Single and Paired Changes in an 80-Residue Binder for a C-Type Cytochrome

The target is a C-type cytochrome from unclassified Anderseniella, and the binder is a small designed protein of 80 residues.

Target sequence: MRVAAVAFGYVCMIGSAFAEGDPEYGQYLSSECVTCHQSAVAGTIPSLAGMSEDGFISLMKLYRSKKLENPTMQTVAMRLSDEDIAALAAYFSALKPPD

Starting binder sequence: QERPSYSERQVQFQVQQQMELMAIIAKQAQQGGDSEELRAAARKIMESFLEELRKHVSPEQFEKVRRILEEFFDKIFANQ

Folding the sequences together gives this model.
């Protein structure tokens, strides 16, 4: 039992130790993001397609904690859990960046 | 046909957007934010961008972008 539990723990740590984002759940959540970000405006509203997963997560956490000023993005980010942010990151990072 | 996954225009857009994000973070670190946390986050964001970019461009283009972004990072956080 204890040996099996340790082995199971390793598999969990290898496969899912942190909340790996579910891109299908991220796509579902993304419907409100694309309302503004689909029409990216250089210097103001960035494109999200192709943004690196860890970069997206770091940026969203800065907005959620209000360490990065942007009232609109702060309001959006404050409604999202870590699981939500990870899912969105997985979804957007898999998209092809705009040409 | 030896084209990188990203076009030159895509790379330019991505790099410009990355630099703007880093500059926004640096400006707010100067304005009394948690400057150590913001600097660390900006570095993480830059490194994550470079790790993803490496998959889509030639090694020569990657190294050029890496140097540009690291020099930019050092410049924008030098006066913190």
């Amino acid at each position: 039992m204890r040996v099996a539990a340790v082995a199971f723990g390793y598999v969990c740590m290898i496969g899912s130790a942190f909340a790996e984002g579910d891109p299908e759940y991220g796509q579902y959540l993304s419907s409100e993001c694309v309302t503004c970000h689909q029409s990216a405006v250089a210097g103001t509203i960035p494109s999200l397609a192709g943004m690196s997963e860890d970069g997206f997560i770091s940026l969203m956490k800065l907005y959620r904690s209000k360490k990065l000023e942007n009232p609109t993005m702060q309001t959006v980010a404050m409604r999202l859990s870590d699981e939500d942010i990870a899912a969105l990151a997985a979804y957007f990072s898999a998209l092809k960046p705009p040409d | 046909q030896e084209r990188p996954s990203y076009s030159e225009r895509q790379v330019q857009f991505q790099v410009q957007q990355q630099m703007e994000l880093m500059a926004i973070i640096a400006k707010q670190a100067q304005q009394g934010g948690d400057s150590e946390e913001l600097r660390a986050a900006a570095r993480k964001i830059m490194e994550s961008f470079l790790e993803e970019l490496r998959k889509h461009v030639s090694p020569e283009q990657f190294e050029k972008v890496r140097r540009i972004l690291e020099e930019f990072f050092d410049k924008i956080f030098a006066n913190q």

Structures and outcomes alike are computed: every effect on binding described here comes from a structure prediction model, not from a laboratory test.

The first mutant is Q17R/E20Q, two changes on the binder's first helix. In the starting design, Q17 packs against target P46 and hydrogen-bonds to the backbone of S47, while E20 hydrogen-bonds to the backbone of G43. After Q17R/E20Q, the binder is predicted to gain affinity over the starting design. R17 now hydrogen-bonds to the backbone of S47, A49 and G50 and packs on M51, whereas Q20 only grazes T44 and P46. The longer arginine probably reaches more of this loop, though the pair was not separated. Q17R/E20Q becomes the incumbent.

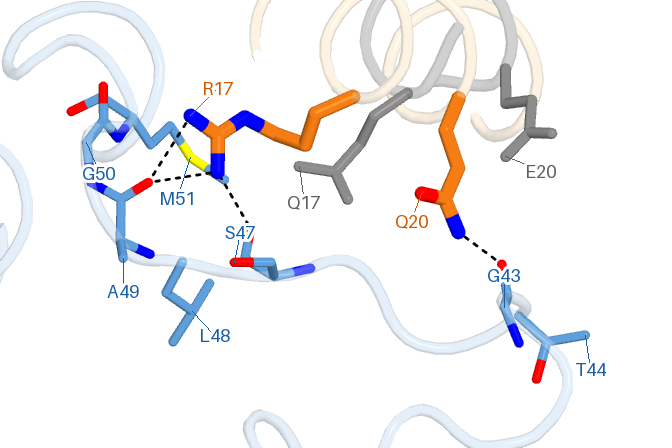
Q17R and E20Q beside target residues G43, S47, A49, G50 and M51, with the old side chains in gray, the new ones in orange and the target in blue. Each close-up shows one of several predicted models, with close polar atoms joined by dashes; only those that persist from model to model count as bonds in the text.

The next mutant is R9K, near the start of helix 1, where R9 packs against target D99. From what the model says, R9K likely has no effect on binding. K9 makes only a marginal contact with D99, and I45 on helix 2 loses its packing on S58 and L59, while R17 gains a hydrogen bond to S47. Perhaps the contact at position 9 contributes little. The incumbent stays.

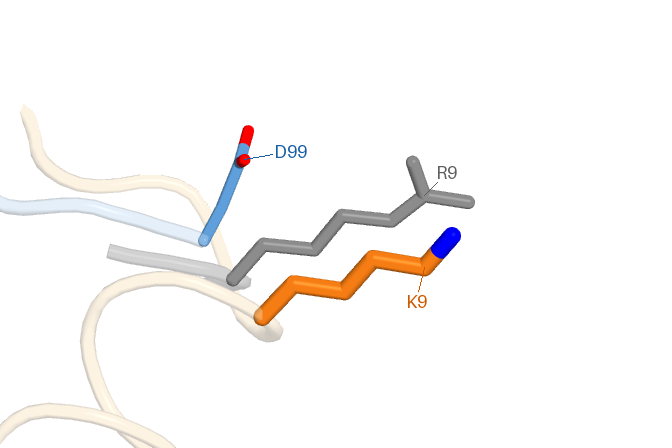
R9K beside target residue D99.

R9P/Q28D revisits position 9 and adds a change further along helix 1. R9 packs on D99; Q28 packs on L68 and hydrogen-bonds to the backbone of E69. The R9P/Q28D mutant shows unchanged predicted binding. P9 still packs on D99, and D28 keeps the hydrogen bond to E69 while packing on both L68 and E69. With the old contacts largely preserved, parity is unsurprising. The incumbent is retained.

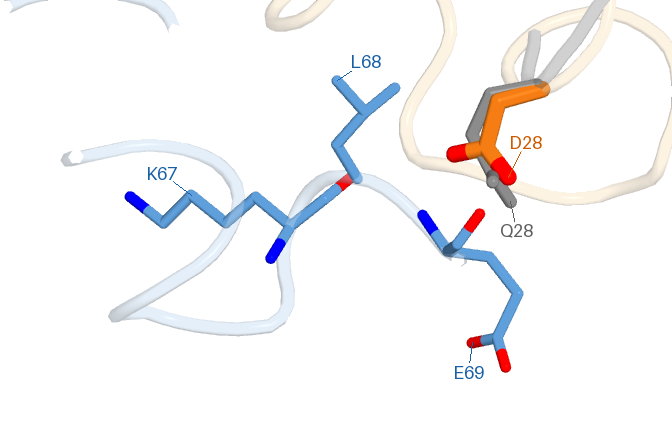
Q28D beside target residues K67, L68 and E69.

I45M alters helix 2, where I45 packs on target G55, S58 and L59. Against the incumbent, I45M likely loses on binding, according to the model. M45 keeps G55 and L59 but gives up S58. Methionine is more flexible than isoleucine, which may make for a less settled fit. I45 therefore remains.

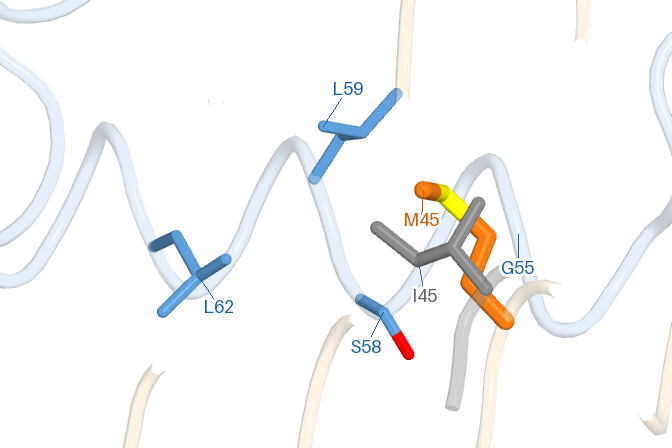
I45M beside target residues G55, S58, L59 and L62.

F13L/R17Y makes two changes on helix 1. F13 packs on S47 and P98; R17 hydrogen-bonds to the backbone of S47, A49 and G50 and packs on M51. The binder is changed by F13L/R17Y, and what follows for predicted binding is a large impairment. L13 is left with a faint contact to D99, and Y17 packs on P46 and M51 without the backbone hydrogen bonds. A new salt bridge from binder D34 to target K67 does not compensate. The loss of an aromatic ring and of a charged, hydrogen-bonding side chain may both matter, but their shares cannot be told apart. Neither change is kept.

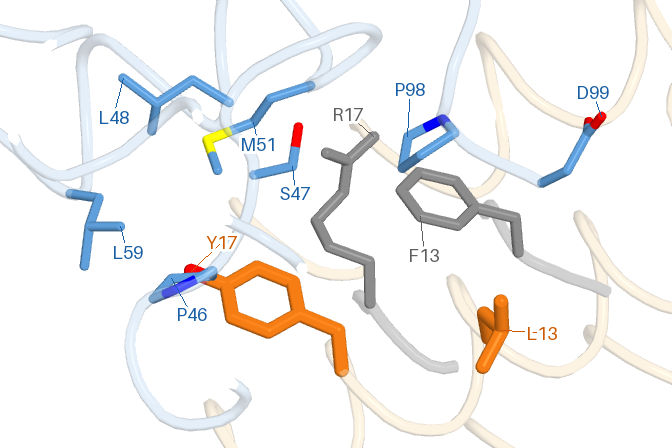
F13L and R17Y beside target residues P46, S47, M51, P98 and D99.

L21K puts a charge in the middle of helix 1, where L21 packs on target P46, M51 and L59. Once L21K is made, the modelled interaction with the target is severely undermined. The model does not settle on a trustworthy placement for the binder, so no new contacts can be read. A likely reason is that a charged lysine is poorly suited to these greasy neighbours. L21 stays in the incumbent.

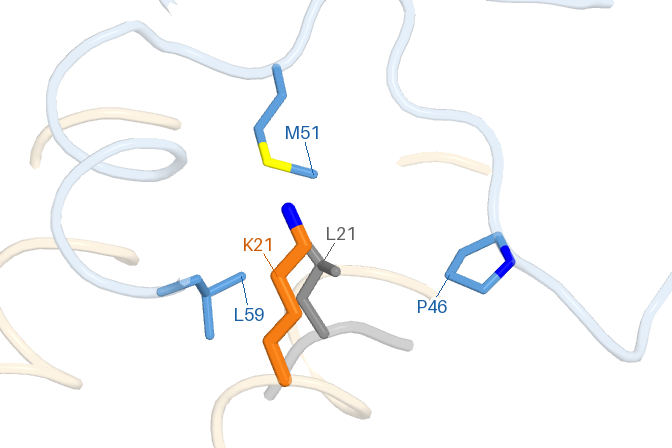
L21K beside target residues P46, M51 and L59.

Q10I swaps a polar side chain for a greasy one on helix 1, where Q10 packs on target P97 and D99. After Q10I, the binder is expected to show parity in affinity with the incumbent. I10 packs on the same two residues, which suggests that the glutamine's polarity is not essential here. The incumbent is unchanged.

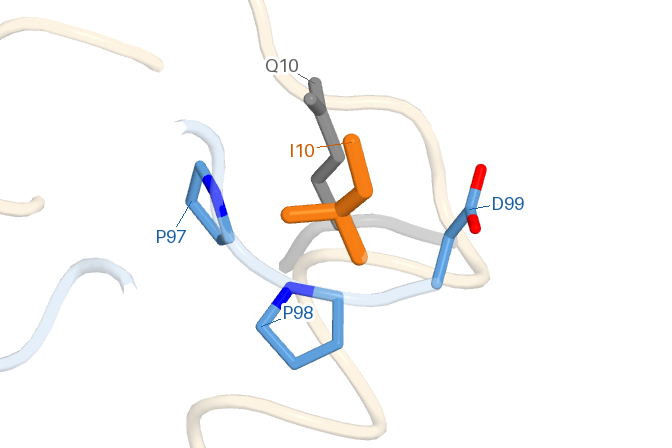
Q10I beside target residues P97, P98 and D99.

E52H is on helix 2, at a position where E52 has no steady contact with the target. From what the model says, E52H likely enhances binding. H52 hydrogen-bonds to the backbone of G50 and packs on S52 of the target. Elsewhere, R17 gains packing on P46 and S48 on D54, while F13 loses S47 and I25 loses L59. The new contacts made by histidine probably outweigh those losses. E52H joins the incumbent.

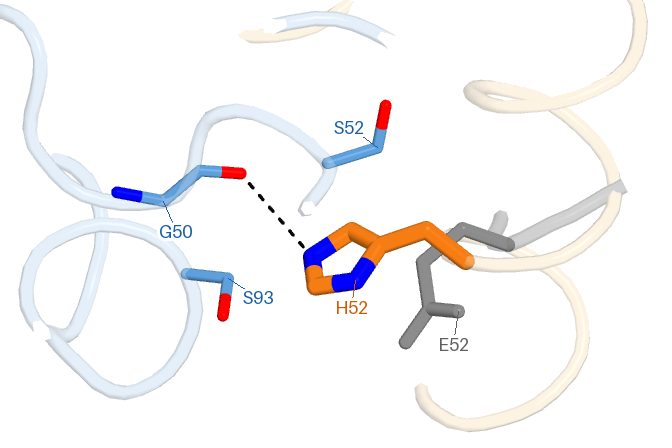
E52H beside target residues G50, S52 and S93.

I25F/Q28Y places two aromatic residues on helix 1. I25 packs on target L68; Q28 packs there too and hydrogen-bonds to the backbone of E69. The I25F/Q28Y mutant shows much reduced predicted binding. F25 packs on L59, L62 and L68, and Y28 on L68 and E69, but the hydrogen bond to E69 is gone, as are those from Q14 and R17 to the backbone of G50. The added bulk may disturb the helix's seating, though which change is responsible is unclear. The incumbent holds.

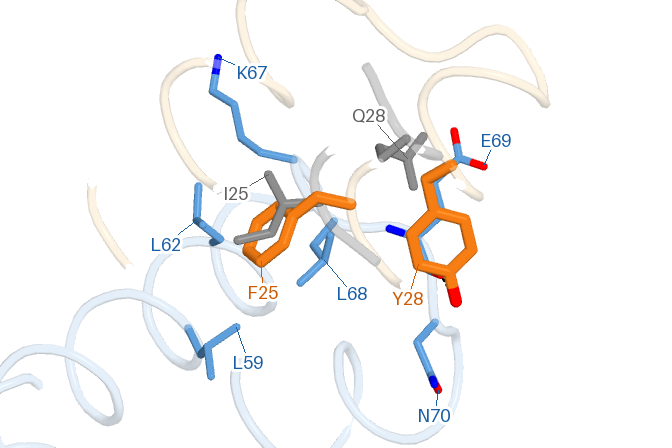
I25F and Q28Y beside target residues L59, L62, L68 and E69.

L21I returns to the middle of helix 1, where L21 now packs on L59. Against the incumbent, L21I likely wins on binding, by the model's estimate. I21 makes the same contact with L59, so the position itself does not explain the gain. The visible difference is at F13, which now also packs on A40, P46 and S47, even as R17 and S48 lose some hydrogen bonds. A slight shift of the helix could account for this. L21I is carried forward.

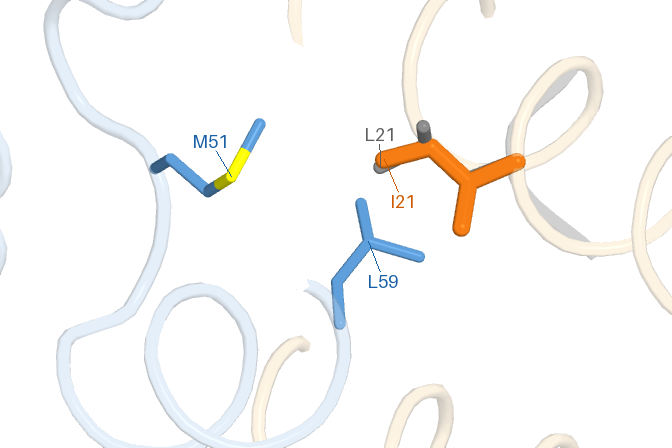
L21I beside target residues M51 and L59.

F13H/Q28D pairs two changes on helix 1. F13 packs on A40, V41, A42, P46, S47 and P98; Q28 packs on L68 and hydrogen-bonds to the backbone of E69. The binder is changed by F13H/Q28D, and the predicted consequence for binding is impairment. H13 keeps P98 and hydrogen-bonds to S47 but loses the other packing, while D28 packs on L68 and E69 without its hydrogen bond. The smaller, more polar ring probably fills the greasy pocket less well, though Q28D may contribute. Both changes are dropped.

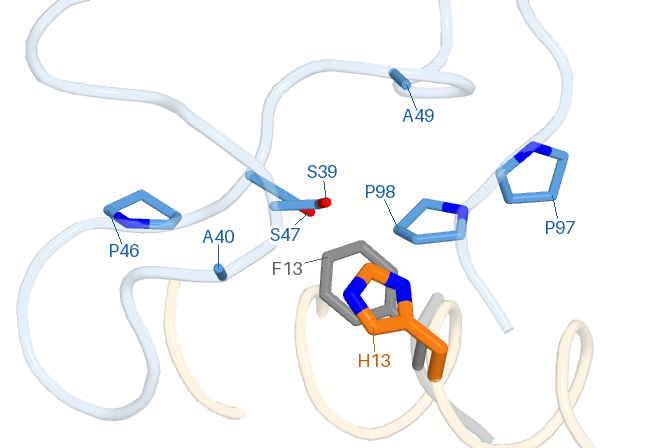
F13H beside target residues A40, P46, S47 and P98.

Y6I/Q28N changes the loop before helix 1 and the helix itself. Y6 packs on target P97; Q28 has the contacts just described. Once Y6I/Q28N is made, the computed interaction is heavily undermined. I6 has no steady contact, and neighbouring Q10 loses P97 and D99, while N28 still packs on L68 and E69 and keeps its hydrogen bond. The contacts therefore point towards the lost tyrosine ring, without proving it. The incumbent is kept.

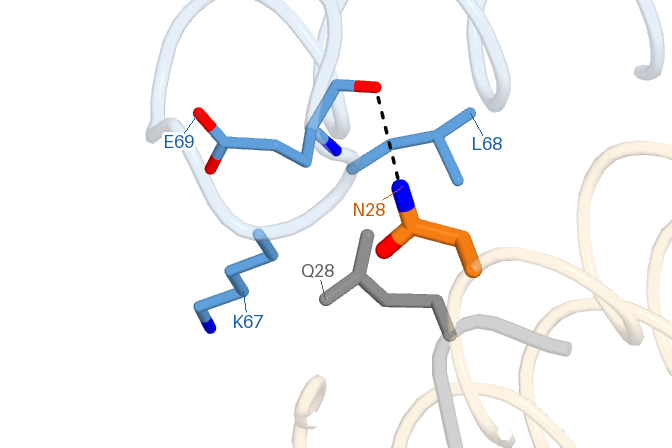
Q28N beside target residues K67, L68 and E69.

F49R is on helix 2, where F49 makes only a glancing contact with target S52. After F49R, the binder is predicted to suffer a large loss in affinity relative to the incumbent. R49 does hydrogen-bond to the backbone of G50, but F13 loses A40 and P46, and Q14 loses its own hydrogen bond to G50. A bulky charge may be unwelcome here. F49 stays.

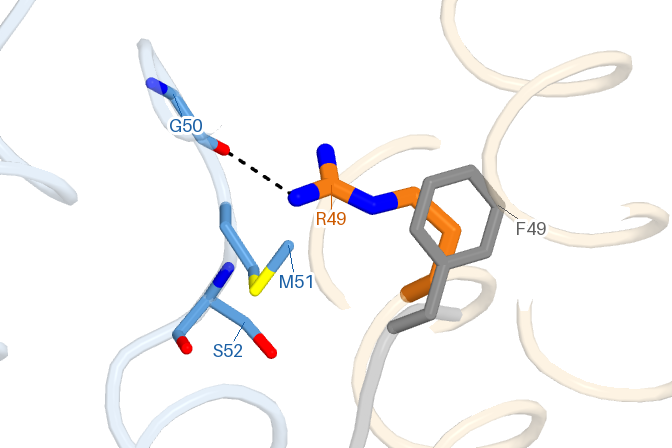
F49R beside target residues G50, M51 and S52.

I45M is tried again, now against the improved incumbent, in which I45 packs on S58. From what the model says, I45M likely diminishes binding, and by a wide margin. M45 packs on both S58 and L59, so its own contacts do not explain the drop; F13's lost packing on A40 and P46 may be part of it. I45 is retained.

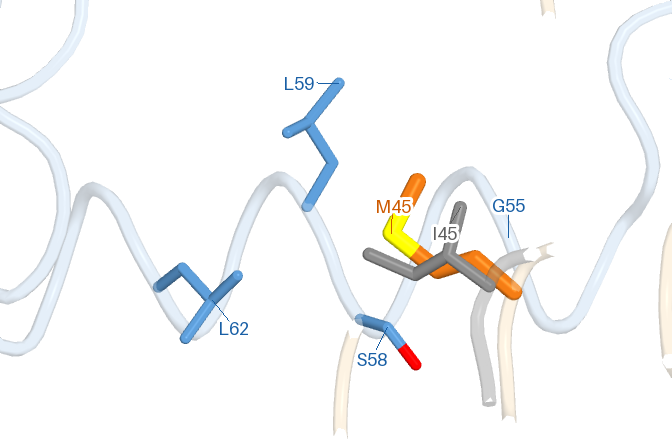
I45M in the newer design, beside target residues G55, S58, L59 and L62.

F49T puts a small, uncharged residue where F49 brushes S52. The F49T mutant shows unchanged predicted binding. T49 touches S52 just as lightly, which suggests that the phenylalanine ring adds little to the interface. The incumbent stands.

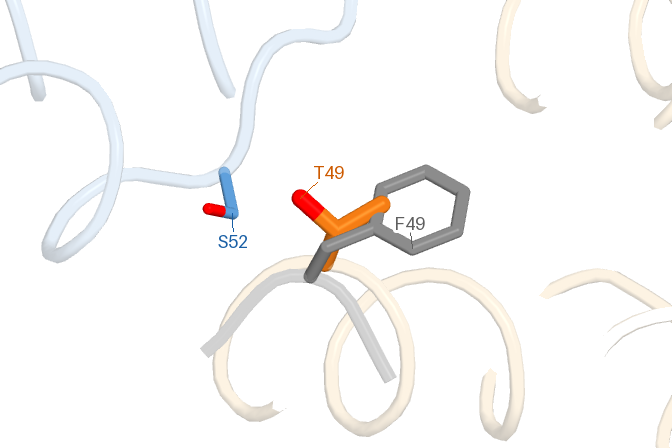
F49T beside target residue S52.

I45L keeps position 45 greasy and the same size, replacing an isoleucine that packs on S58. Against the incumbent, I45L likely loses on binding, and the predicted loss is large. L45 packs on G55, S58 and L59, more than isoleucine does, yet F13 again loses A40 and P46. Side-chain shape may matter here, but the local contacts do not show why. I45 remains.

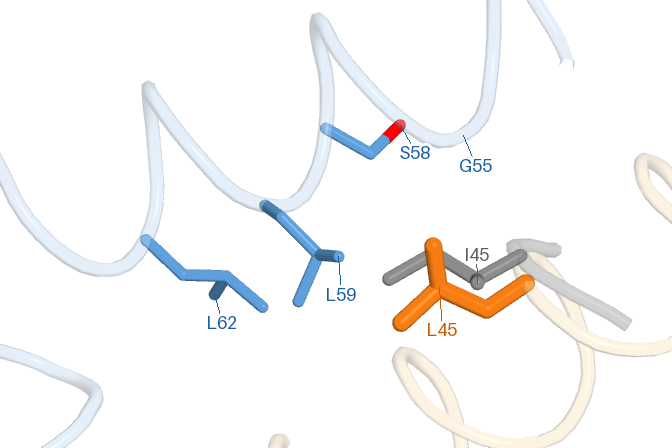
I45L beside target residues G55, S58, L59 and L62.

F13N changes position 13 alone, removing the ring that packs on A40, V41, A42, P46, S47 and P98. The binder is changed by F13N, and what follows, in the model, is a large impairment of binding. N13 hydrogen-bonds to the backbone of D99, but all the packing is gone. A small polar side chain probably cannot replace a large aromatic one in this setting. The change is not adopted.

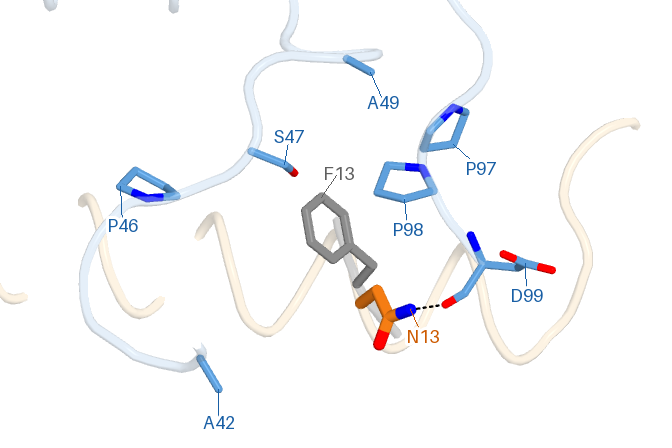
F13N beside target residues A42, P46, S47, P98 and D99.

The best design overall is therefore the incumbent left by L21I, which carries Q17R, E20Q, L21I and E52H and is predicted to bind far better than the starting design.

Final binder sequence: QERPSYSERQVQFQVQRQMQIMAIIAKQAQQGGDSEELRAAARKIMESFLEHLRKHVSPEQFEKVRRILEEFFDKIFANQ

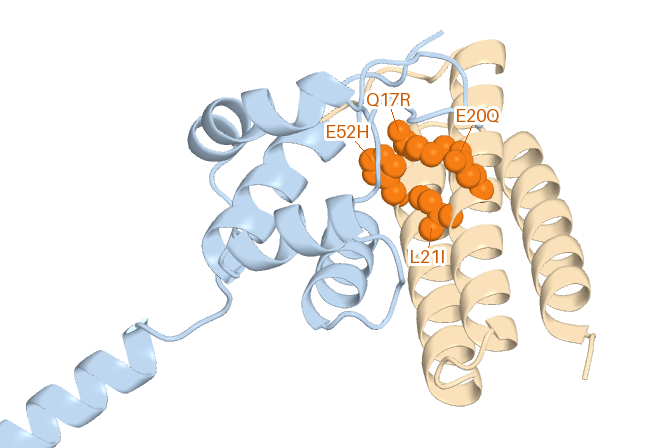
The whole final complex, with the target in pale blue, the binder in pale orange and the side chains that differ from the start as orange spheres.

What the predictions favor for this target is a greasy core framed by side chains that hydrogen-bond to its loop backbone. Position 13 carries much of the interface and calls for a large aromatic residue against A40 to A42, P46, S47 and P98; asparagine alone is costly, and leucine and histidine fared badly in pairs. Position 21 needs a greasy residue near L59, with isoleucine favored over leucine and lysine to be avoided. Position 45 favors isoleucine over methionine or leucine, for reasons the contacts leave open.

At position 17, arginine suits the exposed backbone of S47 and A49, although it was only tested alongside other changes. Histidine at 52 adds a hydrogen bond to G50. Tyrosine at 6, against P97, and glutamine at 28, near L68 and E69, look worth keeping, but the evidence comes from paired changes, and aspartate at 28 was tolerated in one pair. Positions 9 and 10 are forgiving. Position 49 accepts threonine but not arginine, a reminder that a new hydrogen bond does not guarantee better predicted binding if packing elsewhere is lost.